# Nanobody variants against an Hpt domain

The nanobody covers a helical surface of an Hpt domain-containing protein from Aestuariicella hydrocarbonica, where leucine, valine and alanine side chains lie among charged ones. Nothing here is measured: all structures and effects on binding come from computation.

Target: MQSAVLEEFRRCADPYVEELSVAIAGQDRSGVRALAHKLKSSCRAIGASALGDQCEVLEQLAEDGSWDKLQALELRVQLLMAKVIEAIDAVVDA

Starting binder: QVQLQESGGGLVQAGGSLRLSCAASGSISSDNLMGWYRQAPGKQREFVAISIGGSTIYAGSVKGRFTISRDNAKNTVYLQMNSLEPEDTAVYYCNVRTEDGQYWGQGTQVTVSA

Structure prediction before any mutation:
Amino acid sequence: MQSAVLEEFRRCADPYVEELSVAIAGQDRSGVRALAHKLKSSCRAIGASALGDQCEVLEQLAEDGSWDKLQALELRVQLLMAKVIEAIDAVVDA
Amino acid sequence: QVQLQESGGGLVQAGGSLRLSCAASGSISSDNLMGWYRQAPGKQREFVAISIGGSTIYAGSVKGRFTISRDNAKNTVYLQMNSLEPEDTAVYYCNVRTEDGQYWGQGTQVTVSA
């Protein structure tokens, strides 16, 4: 059922936002990579292609990218996550 | 380029409320991130809440108790903190993220006594 996949993504979204913020603040490159990989897979499961593509870029750059670049990618991921959350909430609340 | 001025911190008893404000100088659009982070003694800085593109995201530990709001005309973000607990004790930092970089305020101390 498609609503079950959306509900699972919604349930996991707040923890992912928090864990990504912590990993970036702590300069934990392997943590950033792991979180980006998991979020990318979850995004593709619900068809959130733009968010999934940004997670892939973040994953690819996690080990070698500058912290300025990783922080900018986090901003884009957080923006797109917020938009996806709003879209899910609109469907679930309807 | 962007300077941030936080206010509203202080000492409050458990169960109480505080409202933090952060005014930003400089050019900020609604598509830029404004938000709040906090750091307790001996801990890493953690995410509290962000406002970006008309949307909000909260850390699970504060959801339902804290409300972020934003006045884009005044370049100001607010954090209404209700039902405060001793575990909310921390220095709260305003954060703005733009295409040009990331900016932090000086922090405001929030202390919640039992």

Numbering runs sequentially along each chain and follows no antibody scheme. Changes are always in the binder, and each variant is built on and compared with the baseline, the best design so far.

At the start, the binder's CDR loops meet the target between Glu74 and Glu86. Its framework residue Phe47 rests on target Val17, Glu18 and Ser21, and its Lys63 pairs with target Asp14.

## 1. Leu33Asn, Ile52Arg, Gly101Ala

Leu33 in CDR1 packs against target Leu75, and Ile52 in CDR2 against Leu79. Gly101 in CDR3 has no steady contact. Together, these changes weaken predicted binding.

No reliable pose emerges. Making two hydrophobic contacts polar may be costly, but the changes cannot be judged separately.

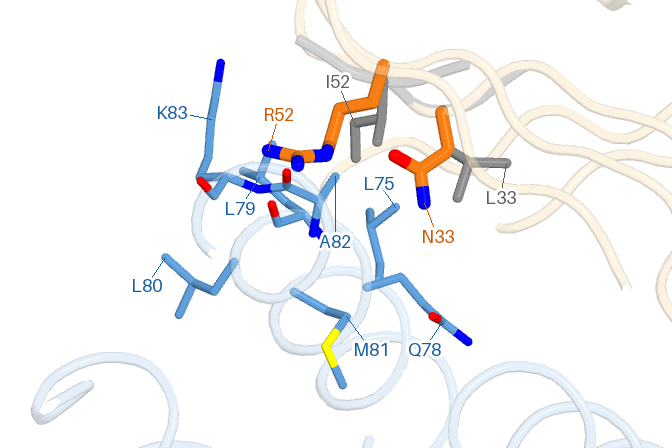
Ile52Arg and Leu33Asn overlaid on the baseline pose near Leu75, Leu79 and Lys83, with old side chains gray, new ones orange and target residues blue. The close-ups each come from a single predicted structure, whose polar contacts are dashed; the description keeps to bonds found in a majority of the models.

## 2. Ile52Arg, Ser55Thr, Arg97Val

Ile52 touches target Leu79. Ser55 in CDR2 lies against Ala82 and Glu86, hydrogen-bonding to the latter, while Arg97 in CDR3 pairs with Glu74 and touches Leu75. The combination is likely a large improvement and becomes the baseline.

The pose shifts. Arg52 lies along target Ala82 and Lys83 and forms a salt bridge with Glu86, despite the lysine's like charge. Thr55 packs against Ala82 and Ile85, and Val97 keeps Leu75 while giving up the salt bridge. Binder Leu33 now reaches Leu79, Tyr37 hydrogen-bonds to Gln78, and Gln44 touches Ala25. Binder Lys63 also escapes a like charge, target Arg10. The gain may reflect this whole reseating.

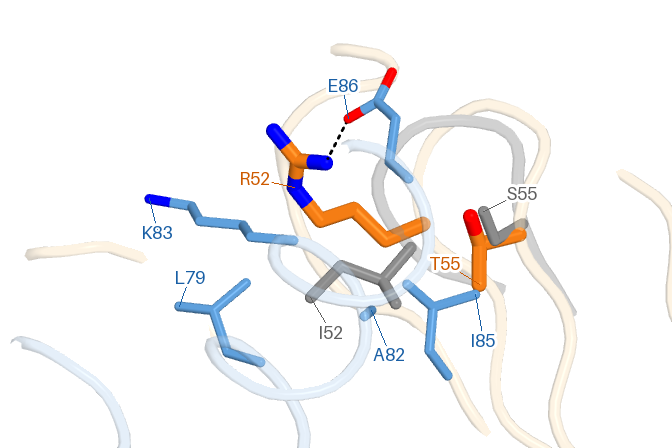
Ile52Arg and Ser55Thr near target Ala82, Ile85 and Glu86, with the old binder overlaid on the new pose.

## 3. Arg52Leu

Arg52 rests on target Ala82 and Lys83 and pairs with Glu86. The computed verdict on Arg52Leu is greatly reduced binding.

The complex has no dependable pose. Leucine removes the like charge beside Lys83, but the salt bridge probably matters more, particularly now that position 55 no longer bonds to Glu86.

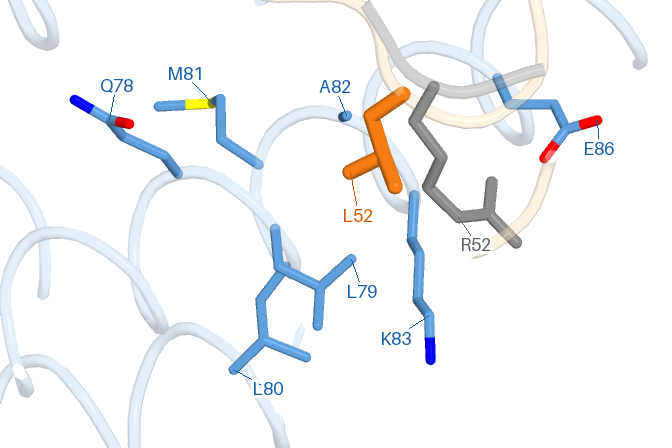
Arg52Leu overlaid on the baseline pose near target Ala82, Lys83 and Glu86.

## 4. Arg52Leu, Tyr58Ser

The same replacement of Arg52, partner of target Glu86, comes with a change at CDR2 Tyr58, which grazes Asp14. This binder falls far below the baseline in predicted binding.

Again the pose is uncertain. Arg52Leu alone does as much, so little can be learned about Ser58.

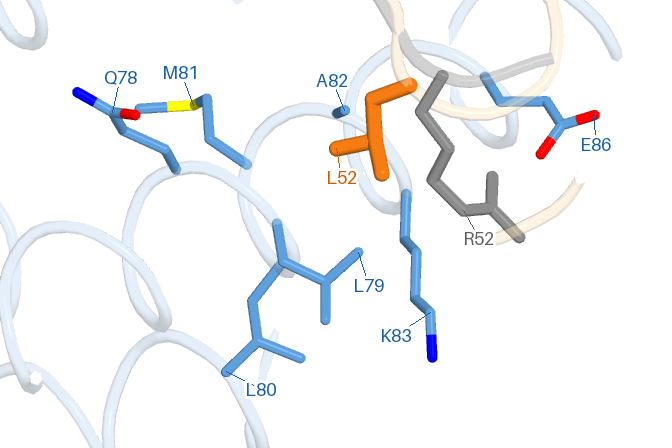
Arg52Leu from the double variant, overlaid on the baseline pose near target Ala82, Lys83 and Glu86.

## 5. Asp31Ala, Leu33Met, Arg52Glu

In CDR1, Asp31 brushes target Leu79, and Leu33 packs against Gln78 and Leu79. Arg52 pairs with Glu86. The modelled interaction loses much of its strength.

No clear pose remains. Putting an acid opposite Glu86 could turn attraction into repulsion, though the CDR1 changes may contribute.

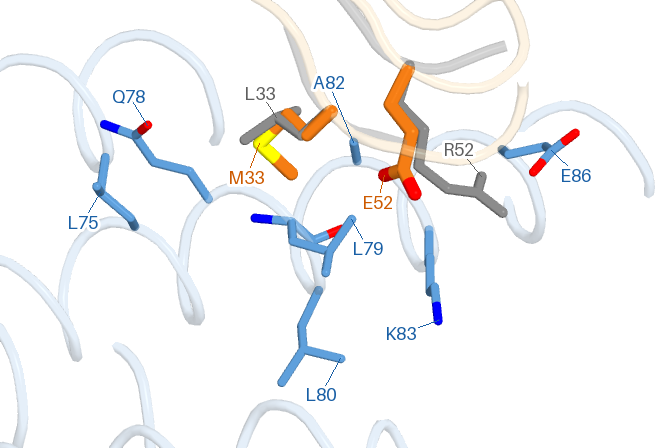
Arg52Glu and Leu33Met overlaid on the baseline pose near target Gln78, Leu79 and Glu86.

## 6. Arg52Trp, Thr55Phe, Gln102Trp

Arg52 bridges to target Glu86, Thr55 touches Ala82 and Ile85, and Gln102 in CDR3 lies against Ala72 and Leu75. Built into the baseline, the three aromatics are expected to loosen binding sharply.

The binder cannot be placed with confidence. The salt bridge is no longer possible, and the rings may crowd the helix.

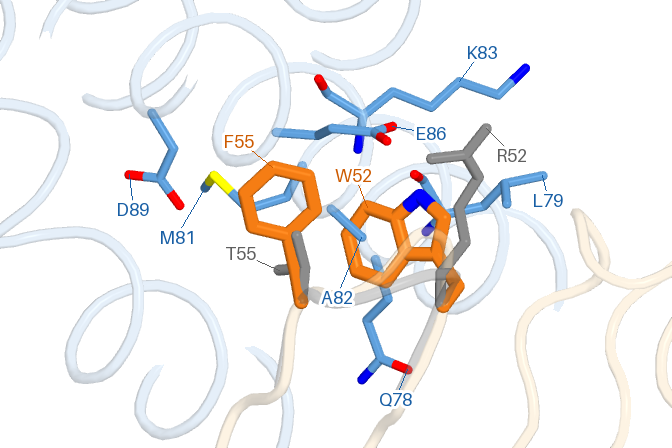
Arg52Trp and Thr55Phe overlaid on the baseline pose near target Ala82, Lys83 and Glu86.

## 7. Arg52Tyr

Only Arg52 changes, at its contact with target Ala82, Lys83 and Glu86. Tyrosine here greatly weakens predicted binding.

There is no convincing pose. A hydroxyl can hydrogen-bond to glutamate, but it apparently cannot replace a positive charge on a flexible chain.

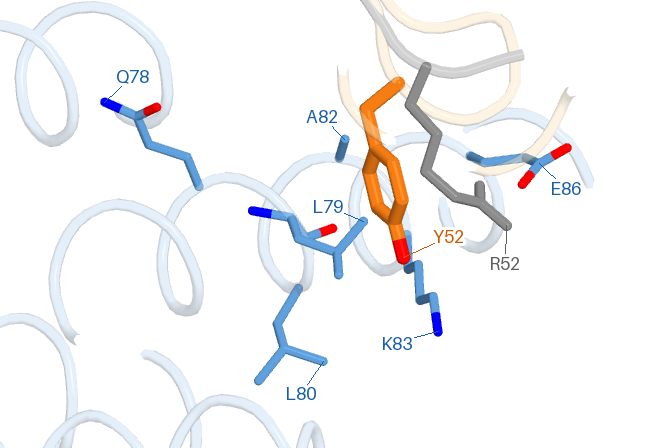
Arg52Tyr overlaid on the baseline pose near target Ala82, Lys83 and Glu86.

## 8. Ile57Lys

Ile57 in CDR2 packs against target Asp14, Val17 and Ile85, spanning two helical segments. Ile57Lys is likely a major setback.

No reliable pose is found. Although Asp14 offers an opposite charge, lysine would probably bury its own charge against valine and isoleucine, where a branched hydrophobe fits better.

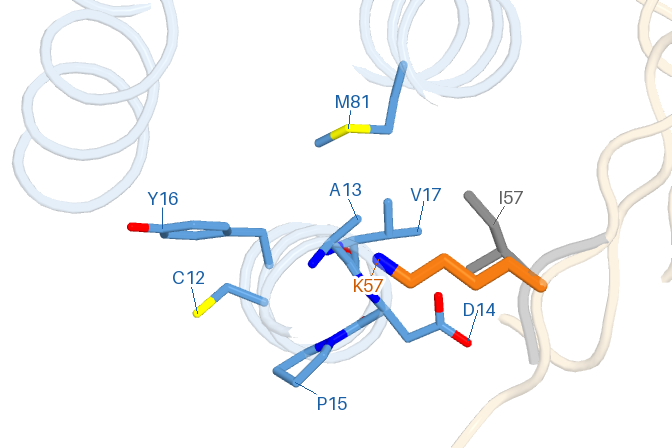
Ile57Lys overlaid on the baseline pose near target Asp14, Val17 and Met81.

## 9. Asp31Glu

Asp31 makes only glancing contact with target Leu79. The computed verdict is essentially unchanged binding, and the baseline keeps aspartate.

Glu31 grazes the same leucine. The longer acid seems to find no new partner at this edge.

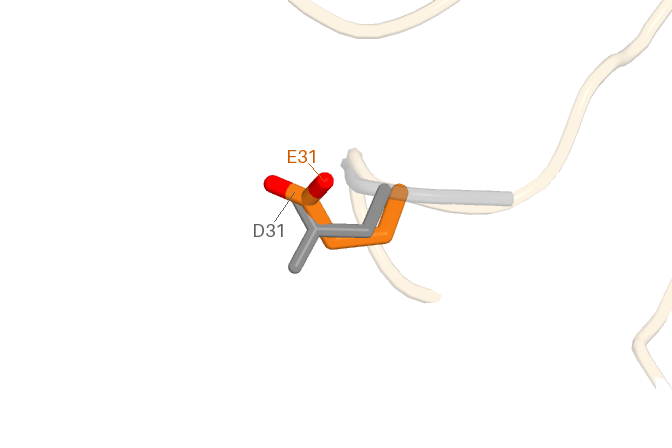
Asp31Glu, with no target residue close enough to be drawn.

## 10. Gly101Ala

Gly101 in CDR3 has no consistent contact with the target. The binder carrying Gly101Ala outperforms the baseline in predicted binding and replaces it.

Ala101 makes no steady contact either, but its neighbours gain hydrogen bonds: binder Glu99 makes one involving backbone with target Arg76, and Gln102 bonds to the backbone of target Ala72. Alanine is less flexible than glycine and may hold the loop in a useful shape.

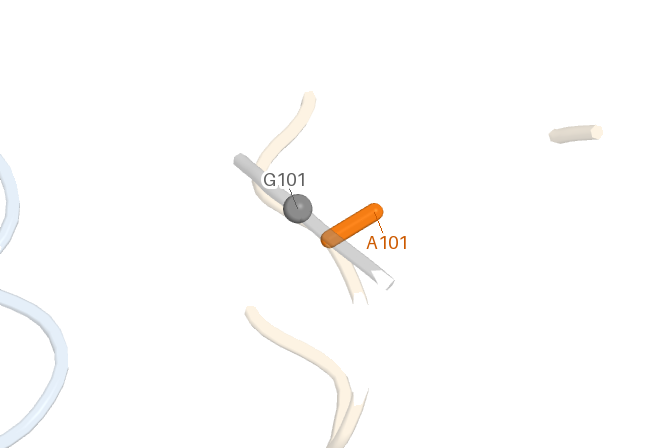
Gly101Ala, with no target residue near enough to appear.

## 11. Tyr58Ser

Tyr58, which skims target Asp14, now changes alone. The modelled interaction gains strength, and this variant becomes the baseline.

Ser58 makes a backbone hydrogen bond with Asp14. Binder Ala59 settles against target Glu18, and Lys63 against Asp14. Removing the ring may let this stretch approach the helix. The loss in variant 4 evidently masked a change that can help.

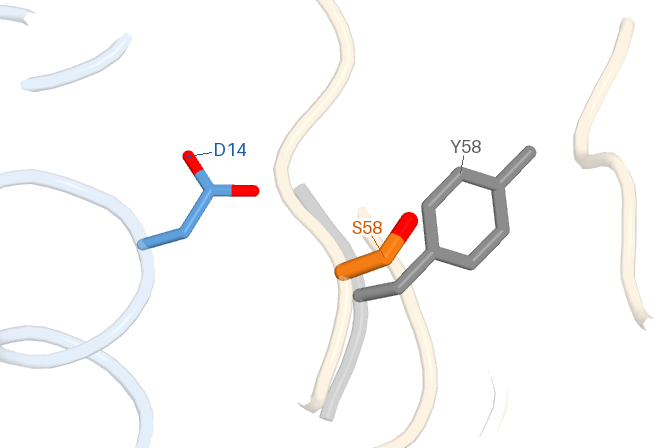
Tyr58Ser beside target Asp14.

## 12. Glu99Asp, Gln102Glu

In CDR3, Glu99 forms salt bridges with target Arg76 and Lys83. Gln102 touches Ala72 and Leu75 and hydrogen-bonds to the Ala72 backbone. Introduced together, the changes are expected to loosen binding greatly.

The pose becomes uncertain. Aspartate may be too short to reach its partners, and glutamate lacks the amide that can donate a bond to a backbone carbonyl. Either could be responsible.

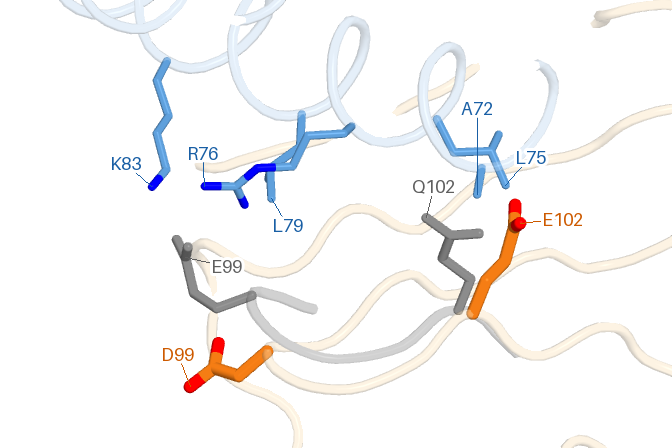
Gln102Glu and Glu99Asp overlaid on the baseline pose near target Ala72, Arg76 and Lys83.

## 13. Thr56Ser, Glu99Ile, Gln102Gly

Thr56 in CDR2 brushes target Asp14, Glu99 pairs with Arg76 and Lys83, and Gln102 holds Ala72 and Leu75. This set sharply weakens predicted binding.

No dependable pose results. Removing both the charge at 99 and the side chain at 102 plausibly unmoors CDR3, though Ser56 is not tested alone.

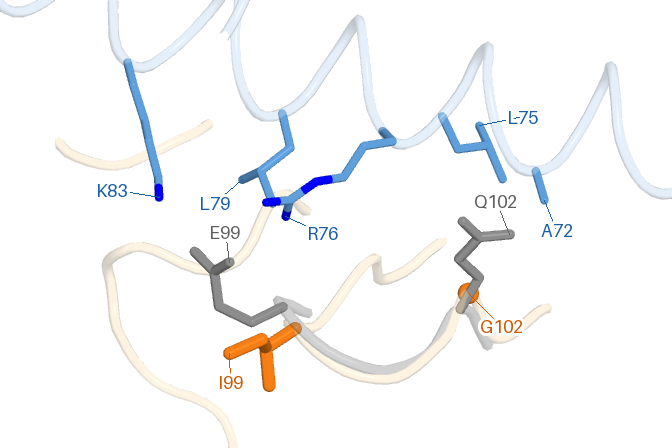
Glu99Ile and Gln102Gly overlaid on the baseline pose near target Ala72, Leu75 and Arg76.

## 14. Leu33Gly, Thr98Val

Leu33 packs against target Gln78 and Leu79, while Thr98 in CDR3 lightly touches Arg76 and Leu79. The pair is likely a large setback.

The binder has no clear placement. Glycine could leave a gap over Leu79, although Val98 might also disturb its loop.

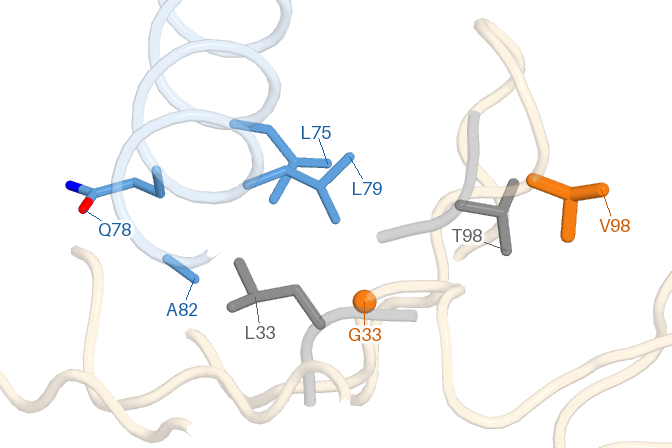
Leu33Gly and Thr98Val near target Leu75, Gln78 and Leu79.

## 15. Leu33Val, Gln102Glu

Leu33 covers target Gln78 and Leu79, and Gln102 bonds to the Ala72 backbone. The computed verdict is much reduced binding.

Again no pose is trustworthy. Valine stays hydrophobic but may lack the reach. Gln102Glu also appears in variant 12, making it an equally plausible cause.

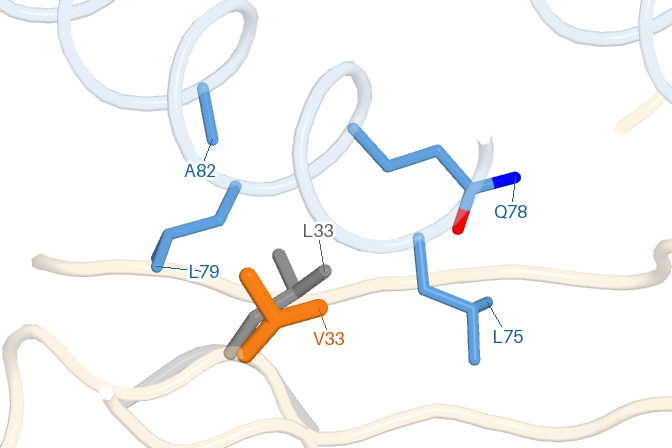
Leu33Val overlaid on the baseline pose near target Leu75, Gln78 and Leu79.

## 16. Leu33Ser, Thr55Arg, Glu99Asp

Leu33 lies on target Gln78 and Leu79, Thr55 lies on Ala82 and Ile85, and Glu99 pairs with Arg76 and Lys83. This binder is predicted to underperform the baseline by a wide margin.

A reliable pose is lacking. Two packing sites become more polar while an acid shortens, and any of these could hurt.

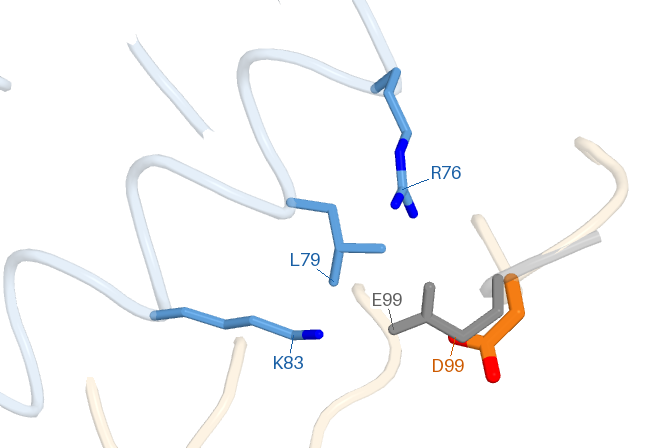
Glu99Asp overlaid on the baseline pose near target Arg76, Leu79 and Lys83.

## 17. Ile50Val, Thr98Ser

Ile50 in CDR2 packs against target Gln78, and Thr98 grazes Arg76 and Leu79. The modelled interaction gains strength, and both changes enter the baseline.

Val50 only brushes Gln78, and Ser98 only brushes Leu79. The gains lie elsewhere: binder Asp31 forms a salt bridge with target Lys83, Tyr37 packs against Leu75, and Ile57 reaches Met81. Slightly smaller side chains may allow closer seating, though neither change can be credited alone.

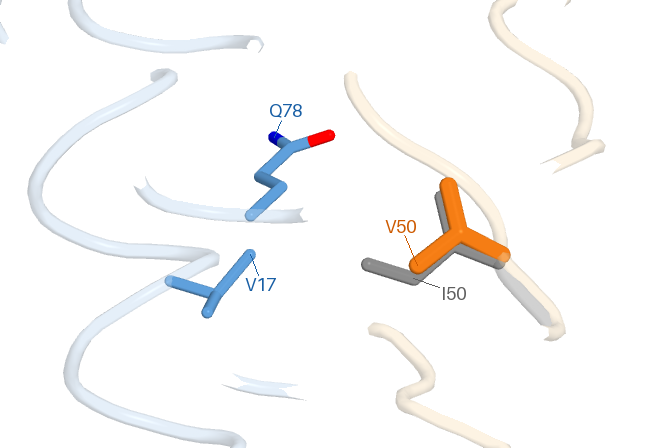
Ile50Val near target Val17 and Gln78.

## 18. Arg52Asn

Arg52 still lies along target Ala82 and Lys83 and pairs with Glu86. Placed in the baseline, asparagine is expected to loosen binding severely.

No convincing pose survives. Short and neutral, it probably supplies neither the reach nor the charge that Glu86 calls for.

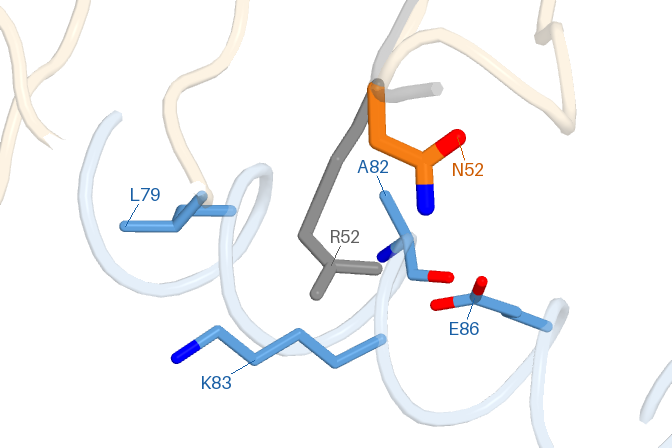
Arg52Asn overlaid on the baseline pose near target Ala82, Lys83 and Glu86.

## The resulting design

The best design is variant 17, carrying Ile50Val, Ile52Arg, Ser55Thr, Tyr58Ser, Arg97Val, Thr98Ser and Gly101Ala. Its interface is modelled with confidence, and its predicted binding is far better than the starting binder's.

Final binder: QVQLQESGGGLVQAGGSLRLSCAASGSISSDNLMGWYRQAPGKQREFVAVSRGGTTISAGSVKGRFTISRDNAKNTVYLQMNSLEPEDTAVYYCNVVSEDAQYWGQGTQVTVSA

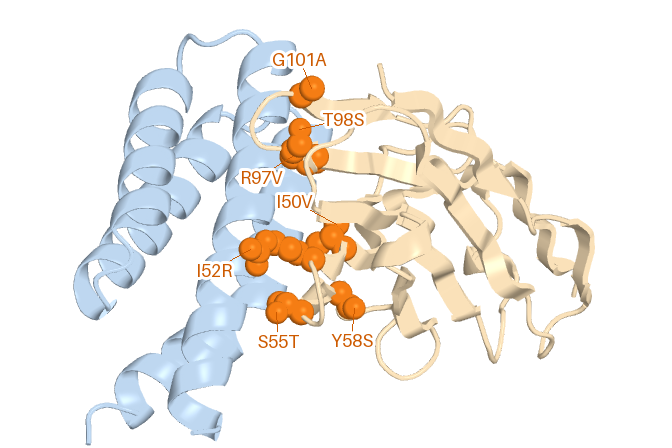
The whole final complex, with the target pale blue, the binder pale orange and side chains that differ from the start as orange spheres.

## What this target wants

The predictions favor hydrophobic packing along the target helix from Leu75 to Ile85, flanked by polar anchors. The clearest requirements in this pose are arginine at binder position 52, facing target Glu86, and a hydrophobe such as isoleucine at 57, over Val17, Met81 and Ile85. Binder Leu33, Thr55 and Val97 extend the packing, supported by framework Tyr37, Phe47 and Trp104.

Around the edges, the favored design places binder Asp31 by target Lys83, Glu99 by Arg76, Gln102 by Ala72, and Lys63 by Asp14. Serine at 58 and alanine at 101 each help, apparently through neighbouring contacts, as does the pairing of Val50 with Ser98.

The predictions argue against neutral or acidic replacements for Arg52 and against lysine at 57. Changes at 33, 99 and 102 also fare poorly, but always in combination, so the case for preserving each is less certain.